A nanobody against a bacterial RimM N-terminal domain-containing protein

The surface that this nanobody covers on its target, a bacterial RimM N-terminal domain-containing protein, runs from a set of strands across neighboring loops to a short stretch of helix. It mixes acidic side chains with nonpolar ones and exposed backbone. All structures and binding effects described here are computed predictions, not experimental measurements.

Target sequence: MSLISIGIVQKPHGVRGELKIFPKTDFIKERFKKGQVVQFQLNGKTTELVIETTRMHKGSVLIKFEGLNSLNDVEFFHKGELFVPRDEMHELPRR

Starting nanobody: QVQLQESGGGLVQAGGSLRLSCAVSGITSSIPLMYWYRQAPGKQRELVAIISSSGTTKYADSAKGRFTISRDNTKNTVYLQMDNLKPEDTAVYYCNALIRGEQYWGQGTQVTVSS

Backbone model:
Amino acid sequence: MSLISIGIVQKPHGVRGELKIFPKTDFIKERFKKGQVVQFQLNGKTTELVIETTRMHKGSVLIKFEGLNSLNDVEFFHKGELFVPRDEMHELPRR
Amino acid sequence: QVQLQESGGGLVQAGGSLRLSCAVSGITSSIPLMYWYRQAPGKQRELVAIISSSGTTKYADSAKGRFTISRDNTKNTVYLQMDNLKPEDTAVYYCNALIRGEQYWGQGTQVTVSS
């Protein structure tokens, strides 16, 4: 299963576990939907996370992950990259 | 200091059931996220299920409808109820906890499903 990058974590936003994301996709609503499981990759390690909320704030995408509720929970996520599995419709052979 | 210990694996016939347990020690606070992964011979480790401290669950497609993740926060224990087991479910099952950005892994418990 190949992966598609959908964003990079820039920094925490506030103290309730939200993270500012640099999006790597034009399909923000589809890719950052509540309940979406994403792979978070940082320093050679991969962790699955579940998107709890996504909102726009001053032109930025803010994401909160399920279970990660404080600044301490997310303070080391800077520069981590978010991936989802490649859509099988996009994986069809081309001729 | 944080330690995870799986139990409940074994040999079972196809169609059967097993309940895996994972006890977490070395911590007294609620653990934000707990996971089950599995790794079959010659394959990459794959996610099976996720459960949050609030009880939100997510499942891999291969597990939906057959497996149920649950947790007992008073014992810091996560469970995986596996029903209608198939030979392709044969793997080492690992529990995992994410705490302050670090993953902690158990040693794994073998599940073998015979046809």

Numbering is sequential along each chain and follows no antibody scheme. The binder uses its three variable loops, CDR1, CDR2 and CDR3, plus nearby framework. Each variant is made from the running best, initially the starting nanobody, and compared with it.

S54M, in CDR2, is predicted to be severely damaging. The binder's Ser54 hydrogen bonds to the target's Glu66, whereas the methionine variant has no reliable bound position. Exchanging a small hydroxyl side chain for a longer, nonpolar one probably suits this acidic neighbor poorly.

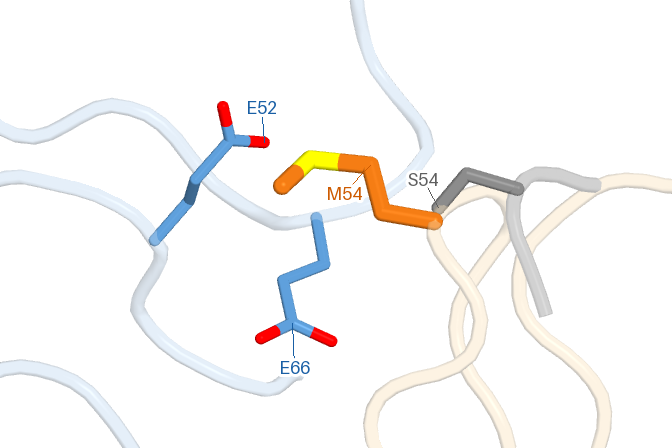
S54M near target Glu52 and Glu66, with the old side chain gray, the new one orange and target residues blue. Throughout, dashed lines are the polar contacts of just the one model drawn; only those that persist from model to model count as bonds in the text.

G101I, in CDR3, leaves predicted affinity about the same. Glycine only grazes the target's Phe77, while isoleucine rests against both Phe76 and Phe77. The added nonpolar contact looks chemically sensible but brings no clear benefit, so the starting nanobody remains the running best.

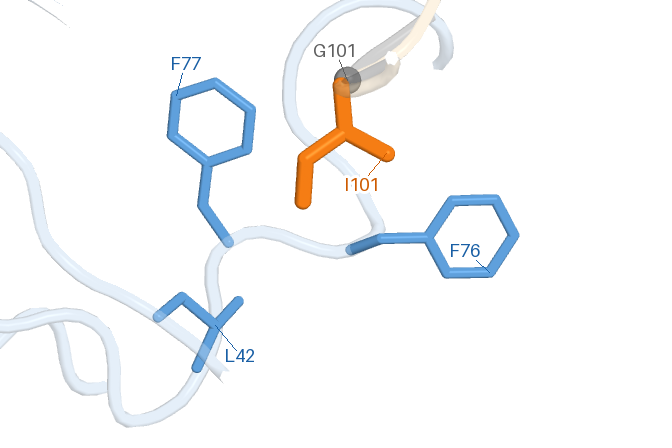
G101I with target Leu42, Phe76 and Phe77.

With L98F, also in CDR3, the modelled interface improves. Leucine contacts the target's Thr47; phenylalanine keeps that contact and reaches Leu49 and Phe77, suggesting that the larger ring better fills a nonpolar space between strand and loop. Elsewhere, the binder's Tyr35 and Gln103 gain packing and a hydrogen bond, respectively, with target Thr47, and its Arg100 hydrogen bonds to the backbone of target Asn72. L98F is carried forward.

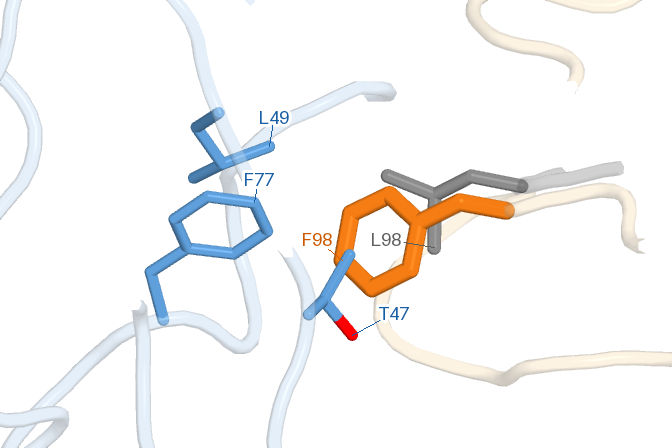
L98F with target Thr47, Leu49 and Phe77.

M34Y, in CDR1, is favored by the calculation. Neither side chain touches the target consistently, so any effect is presumably indirect, perhaps through the shape of the loops. The binder's Ser54 recovers its hydrogen bond to target Glu66, its Phe98 trades target Leu49 for Leu68, and the hydrogen bonds just gained by its Arg100 and Gln103 disappear. These mixed shifts do not clearly explain the gain. The running best now carries M34Y and L98F.

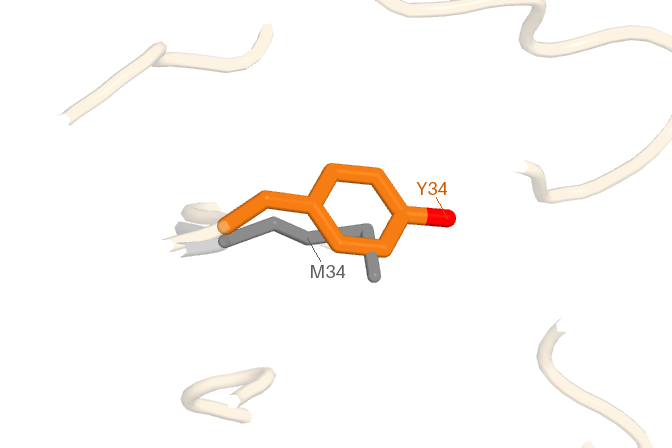
M34Y, with no target residue close enough to be drawn.

S30D, in CDR1, is predicted to be tolerated, without benefit. Neither serine nor aspartate has a lasting target contact, which may be why the added charge matters little. The binder's Gln103 picks up contact with target Thr47, but the replacement is not kept.

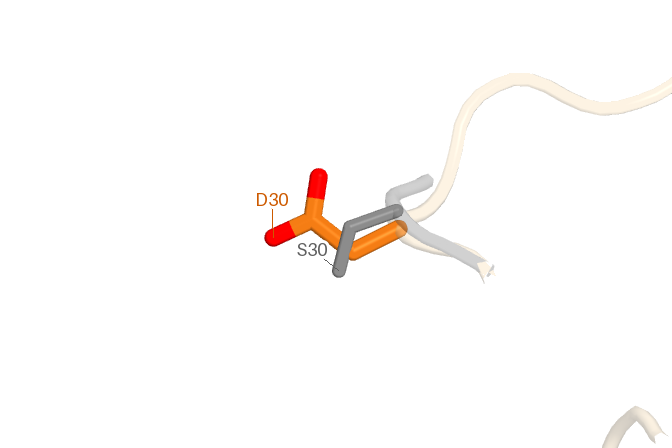
S30D, with no target residue near enough to appear.

For G101V, predicted affinity is essentially unchanged. Glycine merely brushes the target's Asp73 and Phe77, while valine settles against its Leu42, Phe76 and Phe77. Other binder residues gain contacts with target Gly67 and Asn72 but lose some with Glu66 and Leu68, so the changes may cancel. Glycine stays.

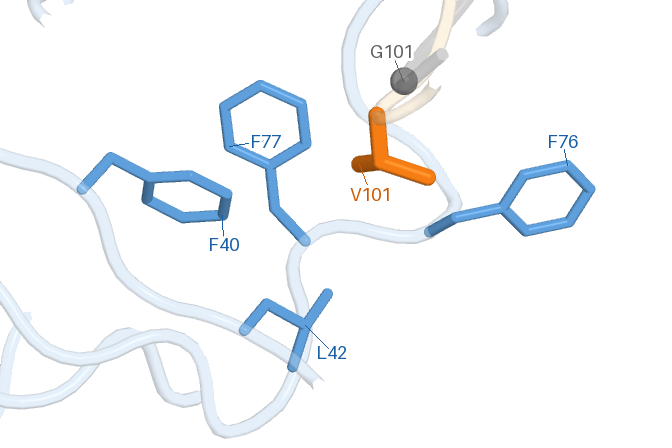
G101V with target Phe40, Leu42, Phe76 and Phe77.

I50L, in CDR2, is neither favored nor disfavored by the calculation. In the running best, isoleucine sits at the edge of contact with the target's Val37, Glu48 and Val50, and leucine lies more firmly against Val50. These equally sized nonpolar side chains seem interchangeable here, and isoleucine is retained.

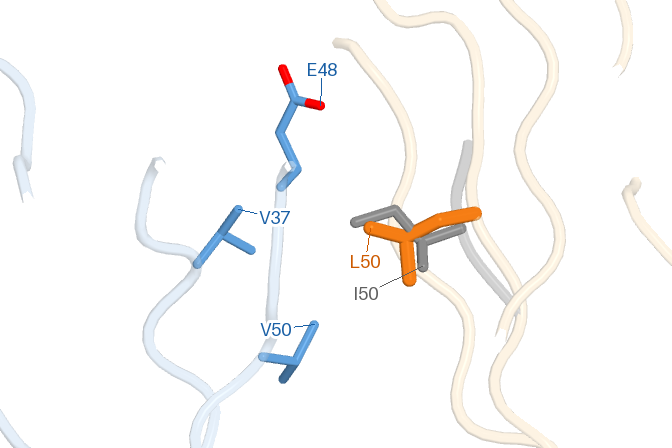
I50L with target Val37, Glu48 and Val50.

With L33Y, in CDR1, the modelled interface is about as good as before. Leucine contacts the target's Leu68. Tyrosine instead meets Leu49, Val50 and Glu66 and hydrogen bonds to the backbone of the latter two. Packing grows elsewhere too, but the binder's framework Tyr37 loses its hydrogen bond to target Glu48, which may offset the gains. More contacts need not mean a better design, and the running best is unchanged.

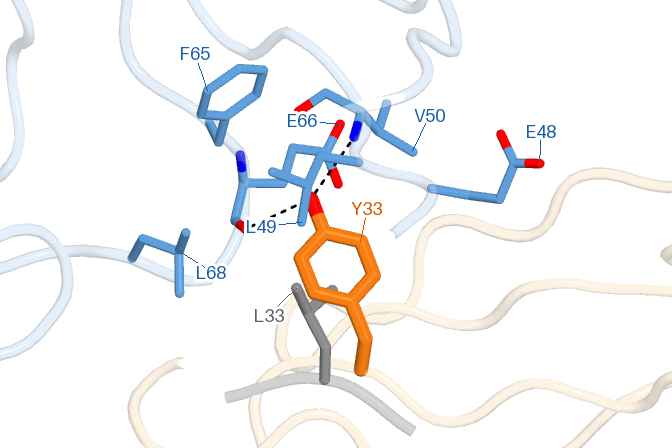
L33Y with target residues including Leu49, Val50, Glu66 and Leu68.

Y35V, in CDR1, makes predicted affinity decrease sharply. Tyrosine lies against the target's Glu48 and hydrogen bonds to its backbone; with valine, the nanobody cannot be placed with confidence. Valine is much shorter and has no hydroxyl, so it probably removes an anchor on the target strand. Tyrosine stays.

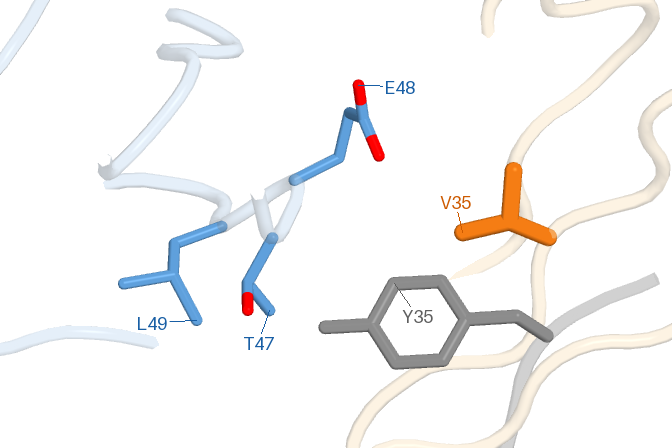
Y35V with target Thr47, Glu48 and Leu49.

R100G, in CDR3, is strongly disfavored by the calculation. Arginine rests on the target's Asn72 and forms a salt bridge, a pairing of opposite charges, with Glu75. Glycine can do neither and may also loosen the loop. No dependable bound arrangement emerges, and the variant is dropped.

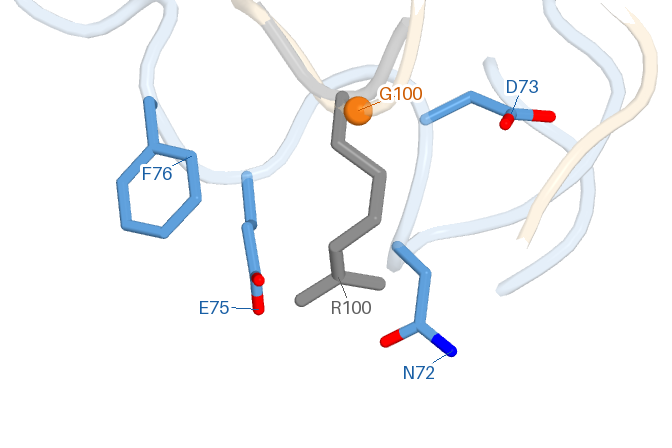
R100G laid onto the earlier design's pose, with target Asn72, Asp73, Glu75 and Phe76.

When F98L restores the original CDR3 residue, the modelled interface deteriorates. Leucine keeps phenylalanine's contacts with the target's Thr47 and Leu68 but loses Phe77. Together with the forward replacement, this suggests that contact between the two aromatic rings is valuable. Phenylalanine remains.

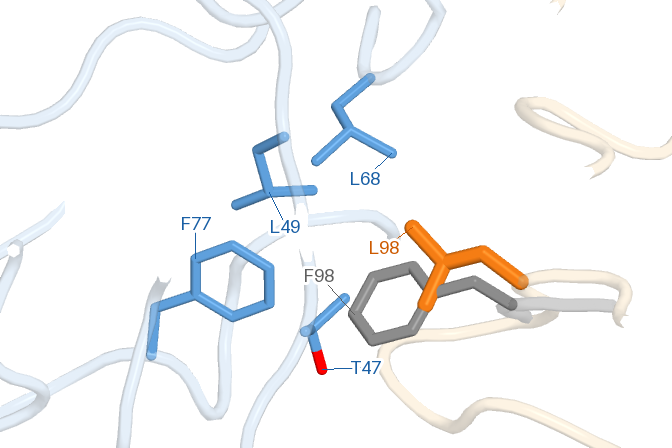
F98L with target Thr47, Leu49, Leu68 and Phe77.

T56S, in CDR2, is predicted to be tolerated, with little overall change. Serine preserves threonine's hydrogen bond to target Glu66 but not its packing there, and the binder's Ser54 loses its own bond to that glutamate. The hydroxyl may matter more than the methyl group at position 56. The running best keeps threonine.

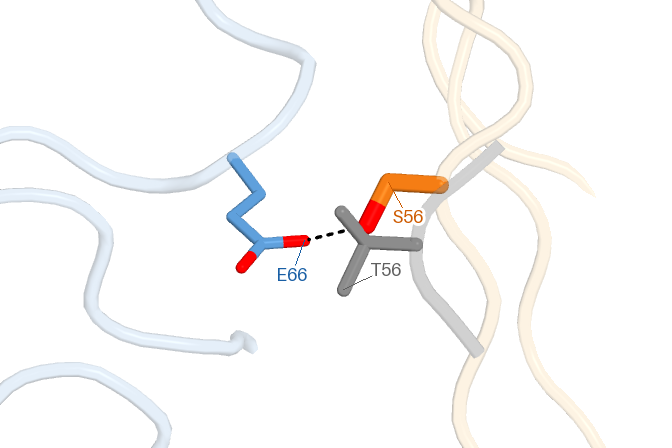
T56S with target Glu66.

R100T is predicted to be highly damaging. Threonine is polar, but lacks the length and positive charge with which arginine reaches the target's Asn72 and Glu75, and the bound position again becomes uncertain. Since threonine fares poorly too, losing arginine's interactions is a likelier explanation than glycine's flexibility alone. Arginine is retained.

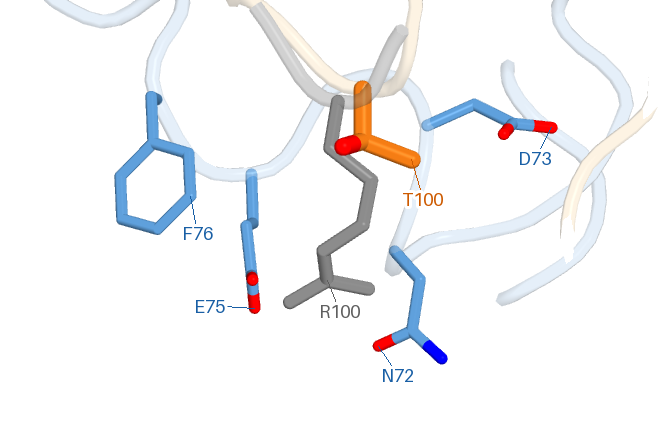
R100T laid onto the earlier design's pose, with target Asn72, Asp73, Glu75 and Phe76.

With S53R, in CDR2, predicted affinity increases. Serine scarcely reaches the target's Gly67 and Asn69, whereas arginine forms a salt bridge with Asp73 in the short helix. The long, positive side chain appears to recruit a new acidic partner without costing established contacts. S53R joins M34Y and L98F in the running best.

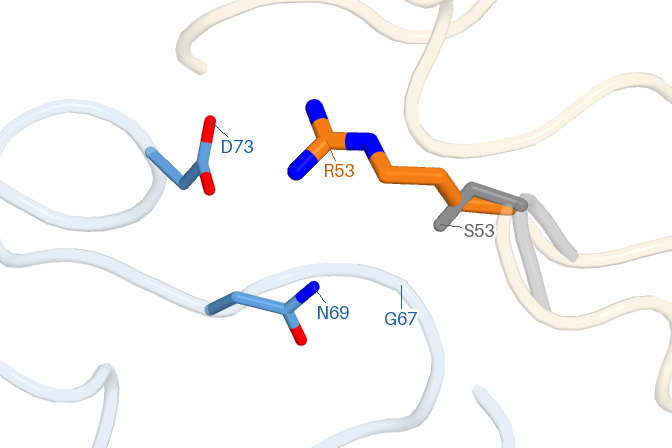
S53R with target Gly67, Asn69 and Asp73.

S52D, next door in CDR2, makes the modelled interface deteriorate greatly. Serine fits against the target's Glu66. Aspartate touches Gly67 but puts a negative charge beside that glutamate, and repulsion probably disturbs the region: the binder's Thr56 loses both its hydrogen bond and its packing with Glu66, and its Lys58 loses packing with target Gly35. Serine stays.

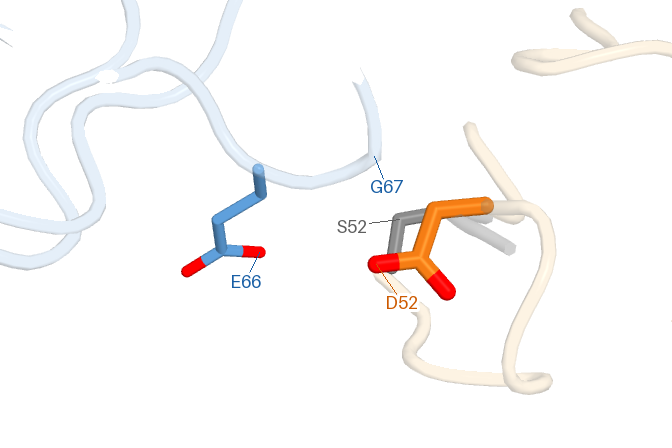
S52D with target Glu66 and Gly67.

S54M, now made in the current running best, is disfavored by the calculation. Serine's hydrogen bond to target Glu66 gives way to a glancing contact with Asn69. The penalty is milder than in the starting nanobody, perhaps because the rest of the interface offers more support. That bond was also lost harmlessly in G101V and T56S, so methionine's bulk or nonpolar character probably contributes. The replacement is not kept.

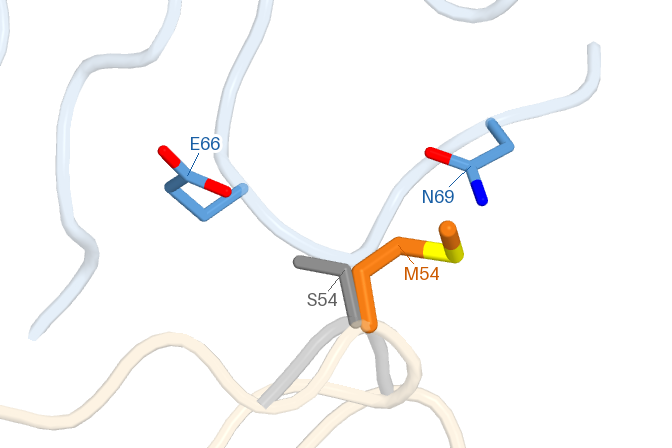
S54M with target Glu66 and Asn69.

The best design overall combines M34Y, S53R and L98F. The calculation strongly favors it over the start, and its interface is predicted with confidence.

Final nanobody: QVQLQESGGGLVQAGGSLRLSCAVSGITSSIPLYYWYRQAPGKQRELVAIISRSGTTKYADSAKGRFTISRDNTKNTVYLQMDNLKPEDTAVYYCNAFIRGEQYWGQGTQVTVSS

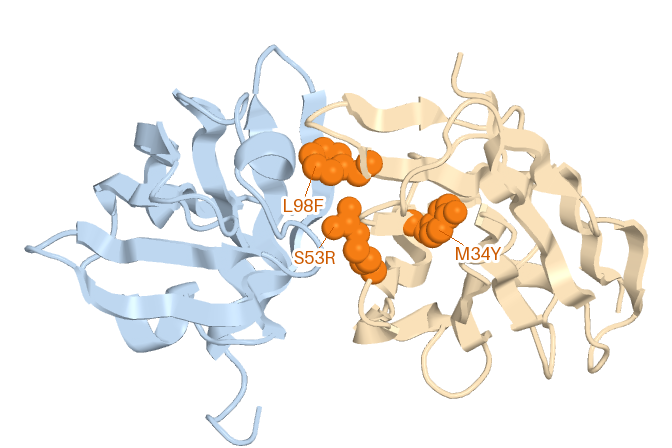
The whole final complex, with the target pale blue, the binder pale orange and the side chains changed by M34Y, S53R and L98F as orange spheres.

Against this target, the predictions favor aromatic anchors flanked by positive charges. On the binder, position 35 calls for a tyrosine that reaches the backbone of target Glu48, and position 98 for a phenylalanine that meets Thr47, Leu68 and Phe77. Arginines at binder positions 100 and 53 pair with the target's Glu75 and Asp73, while small, neutral hydroxyl side chains at 52, 54 and 56 suit its Glu66. Tyrosine is also favored at binder position 34, apparently indirectly. The binder's Tyr37, Leu47, Lys58, Glu102 and Gln103 contact the target strands, though no variant tests them.

The predictions argue against shortening the binder's Tyr35, Phe98 or Arg100, and against placing a negative charge or a methionine beside target Glu66. Extra packing from binder positions 33, 50 and 101 is tolerated but brings no predicted gain.